Target, the bacterial cold shock protein CspA: MAIGTVKWFNPVKGFGFITPDEGGSDAFVHISAVERAGLSTLQEGQRVNYELQPGRNGKSSAENLSVSE

Starting binder, a nanobody (VHH): QVQLVESGGALVQPGGSLRLSCAASGRTFDIVIMRWYRQAPGKEREWVAYITLITDEPLYEDSVKGRFTISRDDARNTVYLQMNSLKPEDTAVYYCAADEGRSKYSPTYWGQGTQVTVSS

Folding the sequences together gives this model.
């Protein structure tokens, strides 16, 4: 379980990135993961909980999102 | 900075199969999504499938689920669309598109299209 802040999300293109609180590379987030979390989009600066899944080219994907209060 | 070239379009009979390719060249390292769209004569362009290049997660438009499969060959910077059980309604020009993850303002890159015709 990780916590981070939405760096940006483009709902038209269907993806964005989350800046992890613990540092490191930004996490990629796809709109399908946003929709599975019951959200239509993400807002810049929004606090979210997520799980990192390893990806290609040194990038990771954020899954199992929830809004952090 | 990125060029996309589609290939593989052909005339096929209903029930047939066809595989489209989209080859990417240029500055491809920052591409995070590749997509297929199609446009039939007199209709608006519609999304068909996409694949995230970070985890290879595919997603499909409902009318093609179970018939079309998107995949990629990262070593060749190429994405494929395997089309099975083709119907006349699948007749269209198929376009490949790609998006970079550098900025929310980065342009979408488009190919020139490849014609698929499904007809008796």
């Amino acid at each position: 379980m990780a916590i981070g802040t939405v760096k940006w999300f483009n709902p038209v293109k269907g993806f964005g990135f989350i800046t992890p609180d613990e540092g490191g590379s930004d996490a990629f987030v796809h709109i399908s993961a946003v929709e599975r979390a019951g959200l239509s989009t993400l807002q810049e600066g929004q606090r979210v909980n997520y799980e990192l899944q390893p990806g290609r080219n040194g990038k990771s994907s954020a899954e199992n999102l929830s809004v952090s209060e | 900075q990125v060029q996309l070239v589609e290939s593989g379009g052909a005339l096929v009979q209903p029930g047939g199969s066809l595989r489209l390719s989209c080859a990417a060249s240029g500055r491809t390292f920052d591409i995070v999504i590749m997509r297929w769209y199609r446009q039939a004569p007199g209709k608006e362009r519609e999304w068909v499938a996409y694949i995230t290049l970070i985890t290879d997660e595919p997603l499909y438009e409902d009318s093609v689920k179970g018939r079309f499969t998107i995949s990629r060959d990262d070593a060749r910077n190429t994405v494929y669309l395997q089309m099975n059980s083709l119907k006349p309604e699948d007749t269209a020009v198929y376009y490949c598109a790609a998006d970079e993850g550098r900025s929310k303002y980065s342009p979408t890159y488009w190919g020139q299209g490849t014609q698929v015709t499904v007809s008796s």

The site on CspA spans strands carrying Trp8, Phe15, Phe17, Phe28 and His30, along with charged residues that include Lys13, Arg36, Glu44, Arg56 and Lys59. Numbering runs sequentially along each chain rather than following an antibody scheme. All structures and binding changes here are computed, and none has been checked by measurement. Each candidate is built on and compared with the parent, the best design so far.

## Candidate 1

How does D56E+K104Q look for binding?

Prediction: Unremarkable, with binding about unchanged. In CDR2, Glu56 keeps the salt bridge to target Arg56. In CDR3, Gln104 still rests on target Trp8 but loses the lysine's links to target Asn10 and Glu44. The starting design remains the parent.

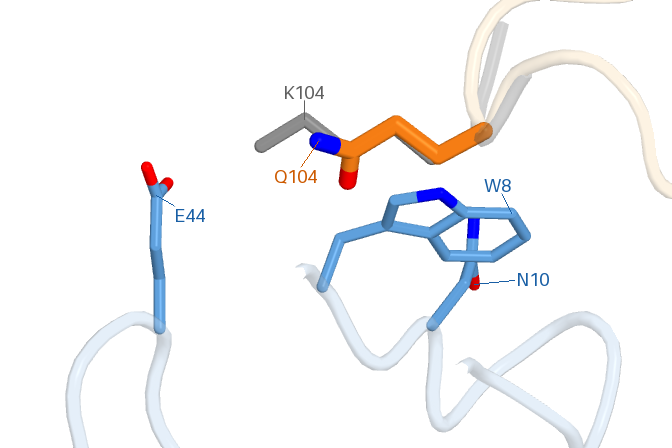
K104Q beside target Trp8, Asn10 and Glu44, with the old side chain gray, the new one orange and target residues blue. The close-ups each come from a single predicted structure, whose polar contacts are dashed; the discussion ignores those that don't recur across predictions.

## Candidate 2

Does V32Y make this binder stickier to the target?

Prediction: No, about equally sticky. Val32 in CDR1 lies against target Phe15 and Phe28, and tyrosine also reaches target Phe17 and Lys59. The wider contact brings no clear gain, so valine stays.

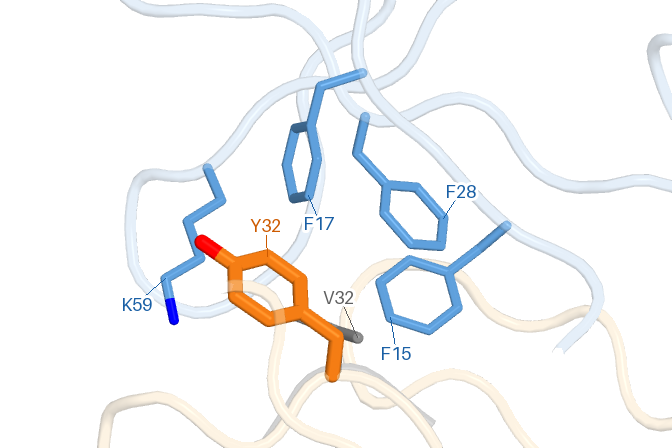
V32Y with target Phe15, Phe17, Phe28 and Lys59.

## Candidate 3

Which direction does binding move with D56T?

Prediction: Nowhere; it stays roughly flat. Threonine touches target Arg56 but cannot form the aspartate's salt bridge, which suggests that this charge pair contributes little.

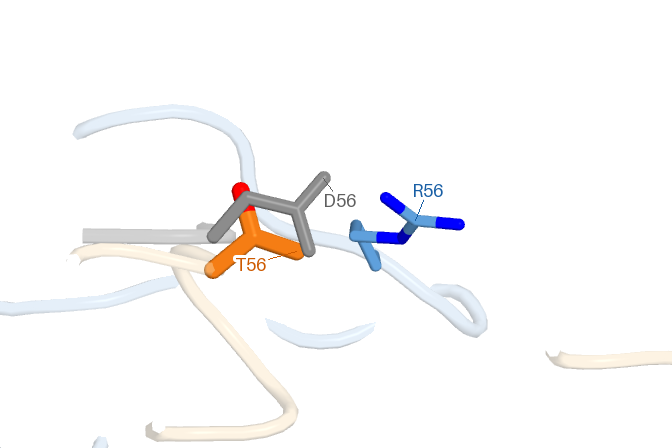
D56T beside target Arg56.

## Candidate 4

Does the R35W+T52S variant enhance binding to the target?

Prediction: No, binding is essentially unaltered. Trp35 in CDR1 leans on target Lys13, which the arginine only grazes. The smaller Ser52 in CDR2 keeps target Phe28 but lets go of target His30, and binder Val32 loses its aromatic contacts. Gains and losses may cancel.

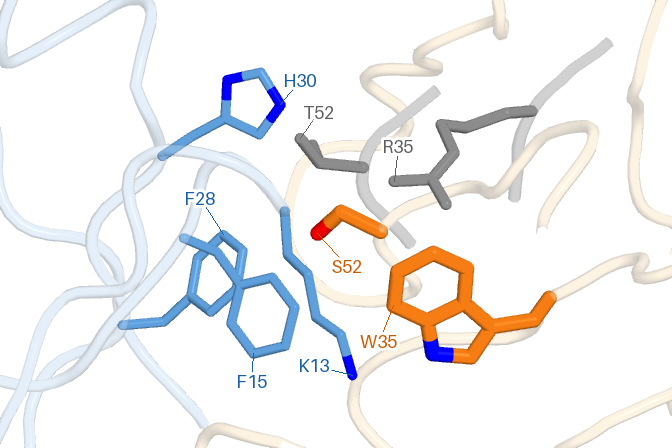
R35W+T52S with target Lys13, Phe15, Phe28 and His30.

## Candidate 5

How does D99E look for binding?

Prediction: Promising, as binding improves. Either acid at this CDR3 position lies against target Lys13 and Phe15 and forms a salt bridge with the lysine. Elsewhere, binder Phe29 gains a backbone hydrogen bond to target Lys59, while binder Ile33 leaves target Phe28. The longer side chain may let the loops settle more comfortably. D99E is carried forward.

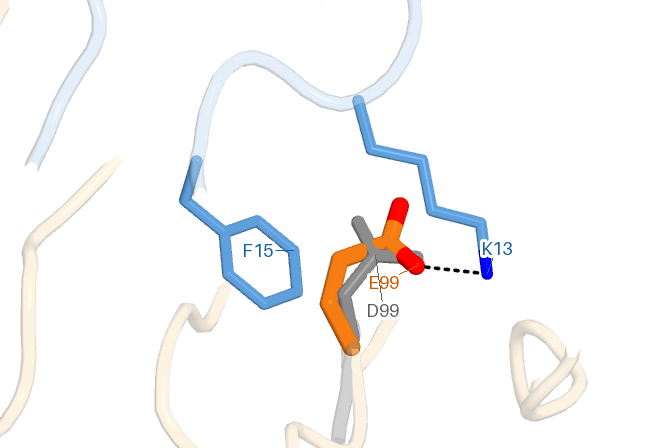
D99E with target Lys13 and Phe15.

## Candidate 6

Does T52Y+G101V make the binder stickier?

Prediction: No, far less sticky, and the binder cannot be placed reliably on the target. In the parent, Thr52 sits against target Phe28 and His30, while Gly101 in CDR3 skims target Trp8, Phe15 and Phe17. Either larger residue might crowd this surface, but their effects cannot be separated.

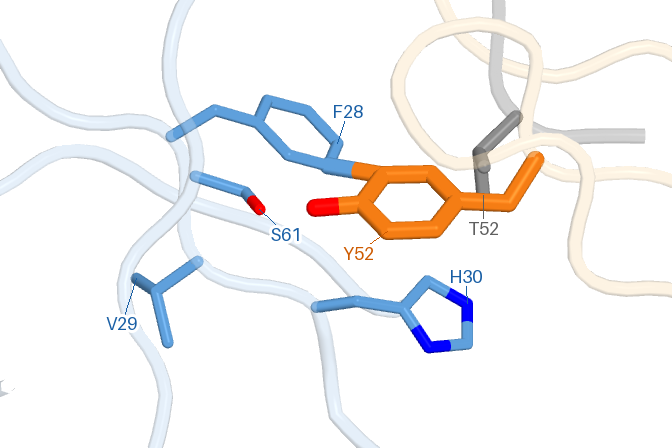
T52Y with target Phe28, Val29, His30 and Ser61.

## Candidate 7

Which way does binding move with E100L?

Prediction: It stays about level. Glutamate and leucine at this CDR3 position both merely brush target Phe15, so the added hydrophobic surface probably has little to bury itself against.

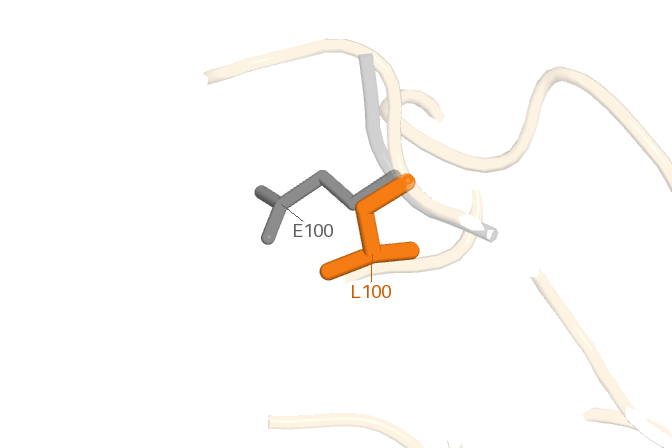
E100L, with no target residue close enough to draw.

## Candidate 8

Does the G101Y variant enhance binding?

Prediction: No, it reduces binding sharply. No dependable model of the complex emerges, so the new contacts are unknown. Glycine may be needed because space beside the target's aromatic rings is tight, or because the loop requires its flexible backbone.

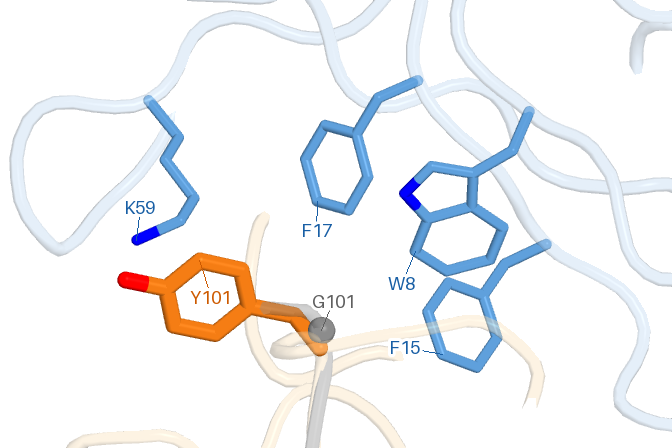
G101Y with target Trp8, Phe15, Phe17 and Lys59.

## Candidate 9

How does R35L look for binding?

Prediction: Poor; binding deteriorates. In this parent, Arg35 hydrogen-bonds to the backbone of target Lys13. Leucine makes no lasting contact, and binder Val32 comes off target Phe15 and Phe28. Reaching the lysine may be what matters, since the tryptophan in candidate 4 does so without an overall loss.

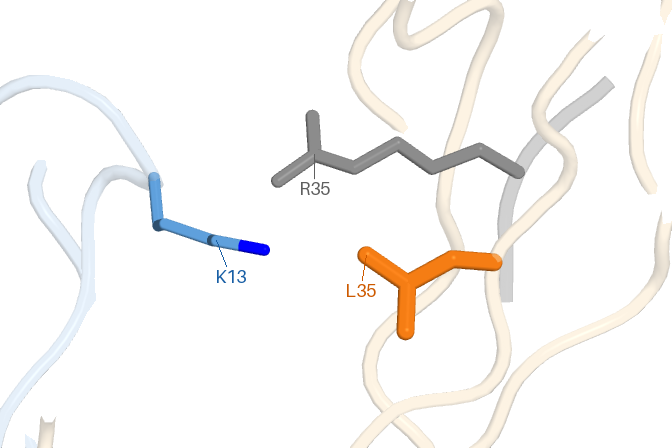
R35L beside target Lys13.

## Candidate 10

Does D56G make the binder stickier?

Prediction: No, about as sticky as the parent. Glycine gives up both the packing and the salt bridge with target Arg56, while binder Ile33 regains target Phe28. The aspartate again appears dispensable.

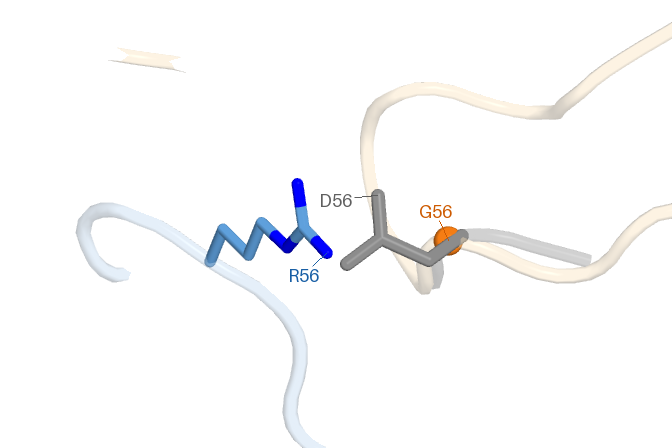
D56G beside target Arg56.

## Candidate 11

Which direction does binding move with L53Y+I54L?

Prediction: Downward. In CDR2, residue 53 hardly meets target Arg56 in either form. Leu54 retains the isoleucine's contacts with target Phe28 and Lys59 and its backbone hydrogen bond to target Arg56. Binder Phe29 loses its bond to target Lys59, but contacts at the mutated positions do not explain the decline.

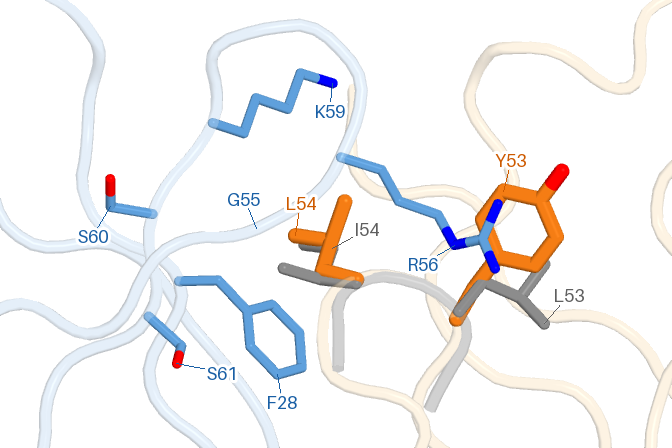
L53Y+I54L with target Phe28, Gly55, Arg56, Lys59, Ser60 and Ser61.

## Candidate 12

Does the F29D variant enhance binding?

Prediction: No, binding is much the same. Aspartate at this CDR1 position loses the ring's packing against target Lys59 but keeps the backbone hydrogen bond to it, an interaction that needs no particular side chain.

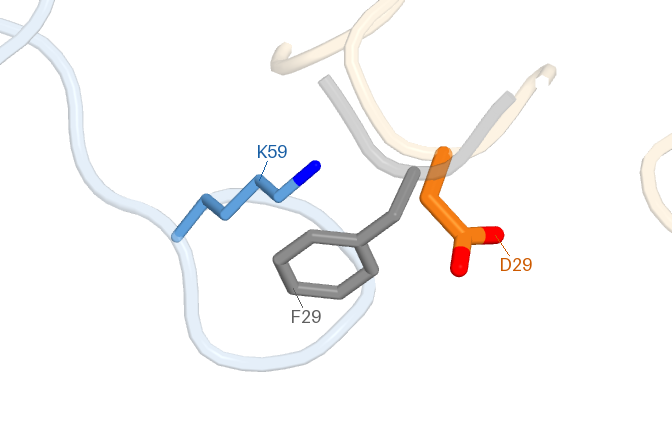
F29D beside target Lys59.

## Candidate 13

How does I31T+E100L look for binding?

Prediction: Unremarkable, with no clear change. Neither isoleucine nor threonine at CDR1 position 31 holds on to the target, and residue 100 remains at the fringe of target Phe15.

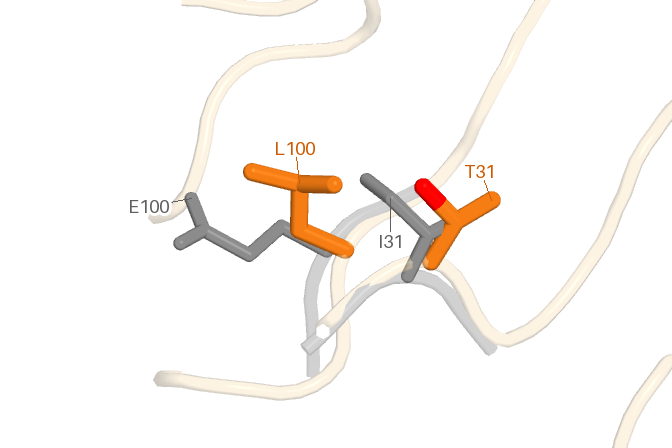
I31T+E100L, with no target residue near enough to show.

## Candidate 14

Does D56S+S103R make the binder stickier?

Prediction: No, about equally sticky. Ser56 replaces the salt bridge to target Arg56 with a hydrogen bond. Arg103 in CDR3, despite its length, engages target Trp8 as faintly as serine does.

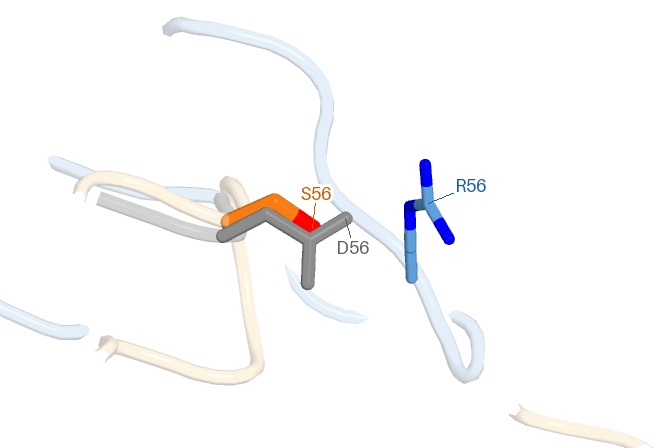
D56S beside target Arg56.

## Candidate 15

Which direction does binding move with Y50S+E99Y?

Prediction: Upward. Ser50 in CDR2 gives up the tyrosine's hydrogen bond and packing with target His30. Tyr99 loses the salt bridge but stays against target Lys13 and Phe15, both plausible partners for an aromatic ring, and binder Ile33 regains target Phe28. The contacts do not readily explain the gain, and neither mutation can be credited alone. Both enter the parent.

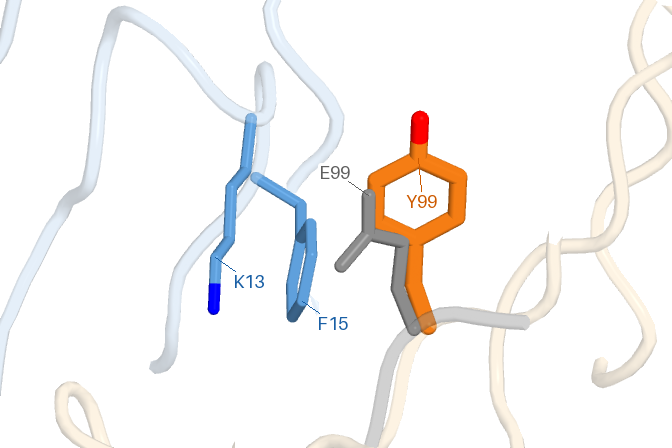
E99Y with target Lys13 and Phe15.

## Candidate 16

Does the F29V variant enhance binding?

Prediction: No, binding is practically unaltered. In this parent, Phe29 only grazes target Asn57 and Lys59. With valine, the backbone hydrogen bond to that lysine returns, without clear benefit.

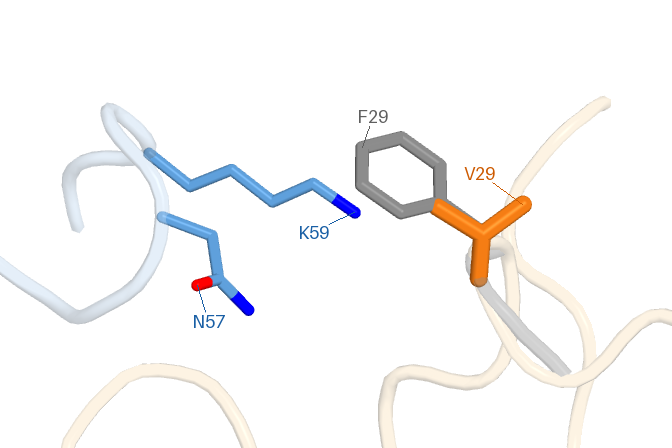
F29V with target Asn57 and Lys59.

## Candidate 17

How does I33V+I54Y look for binding?

Prediction: Very poor; binding deteriorates greatly. Val33 in CDR1 preserves the contacts with target Phe15 and Phe28. Tyr54 still meets target Phe28 and Lys59 and adds target Ser60, but the backbone hydrogen bond to target Arg56 disappears. The bulky ring may push the backbones apart, though I33V could also contribute.

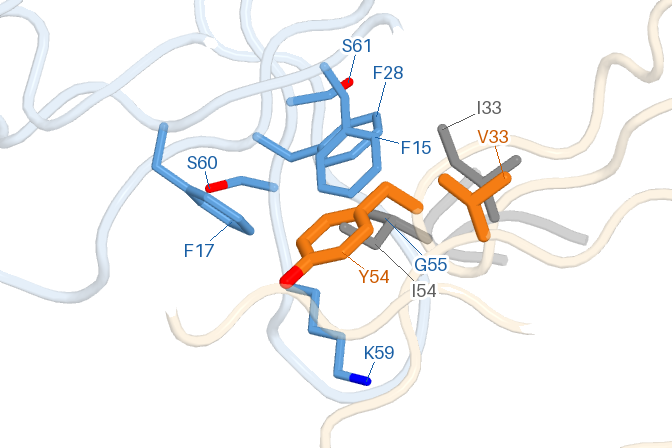
I33V+I54Y with target residues including Phe15, Phe28, Lys59 and Ser60.

## Candidate 18

Does T52L+Y99E make the binder stickier?

Prediction: Yes, much stickier. Where Thr52 touches target Phe28, Leu52 rests on target His30, perhaps using room vacated by binder Tyr50. Glu99 restores the salt bridge to target Lys13, which also gains a hydrogen bond with binder Thr108. Nonpolar packing and charge pairing may both help, but their shares are unknown. Both mutations are kept.

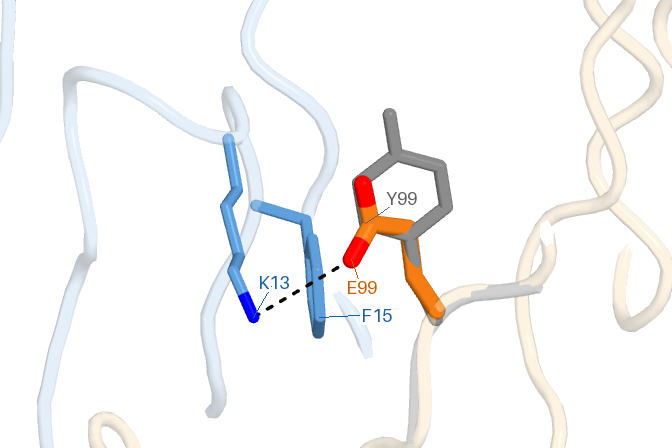
Y99E with target Lys13 and Phe15.

## Candidate 19

Which way does binding move with F29M+S103A?

Prediction: It stays essentially flat. Met29 keeps the backbone hydrogen bond to target Lys59 without the ring's packing, and Ala103, like serine, scarcely reaches target Trp8. Binder Lys104 loses its salt bridge to target Glu44. The parent is retained.

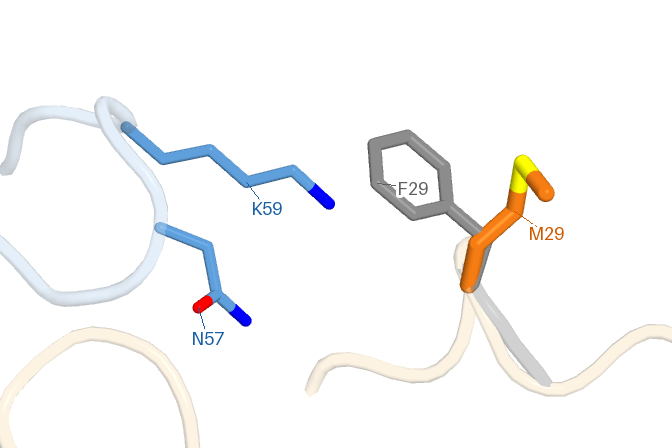
F29M with target Asn57 and Lys59.

## The resulting design

Candidate 18 is the best overall. It differs from the start by Y50S+T52L+D99E and is predicted to bind far better, with a confidently modelled interface.

Its sequence: QVQLVESGGALVQPGGSLRLSCAASGRTFDIVIMRWYRQAPGKEREWVASILLITDEPLYEDSVKGRFTISRDDARNTVYLQMNSLKPEDTAVYYCAAEEGRSKYSPTYWGQGTQVTVSS

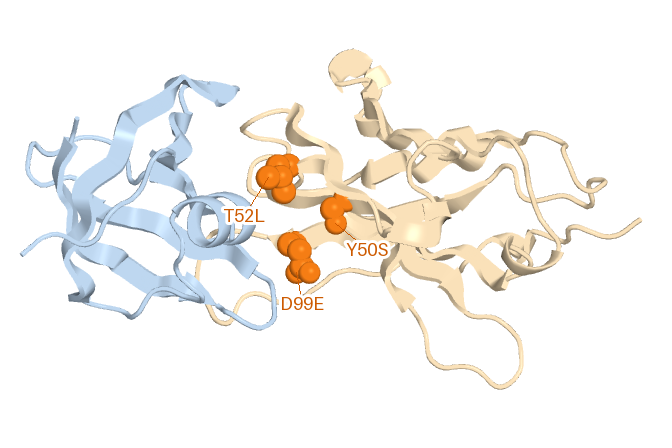
The whole final complex, with the target pale blue, the binder pale orange and the side chains that differ from the start as orange spheres.

## What does CspA want from a binder?

The predictions favor medium-sized aliphatic side chains over the target's exposed rings. Binder Val32 and Ile33 cover target Phe15 and Phe28, and binder Leu52, paired with a small Ser50, meets target His30. Binder Ile54 lies against target Phe28 and Lys59 while its backbone bonds to target Arg56.

They also favor polar partners around target Lys13: a salt bridge from binder Glu99, and hydrogen bonds with binder Arg35, Ser106 and Thr108. At position 99, glutamate is predicted to outperform aspartate, although tyrosine is also accommodated alongside Ser50.

The changes tried at binder positions 29, 31, 56, 100, 103 and 104 make little predicted difference, even when a salt bridge is lost. The predictions argue against adding bulk at binder Gly101 or shortening binder Arg35 to leucine. Tyrosine at binder position 52, 53 or 54 and leucine at 54 also call for caution, though each appears only alongside another mutation.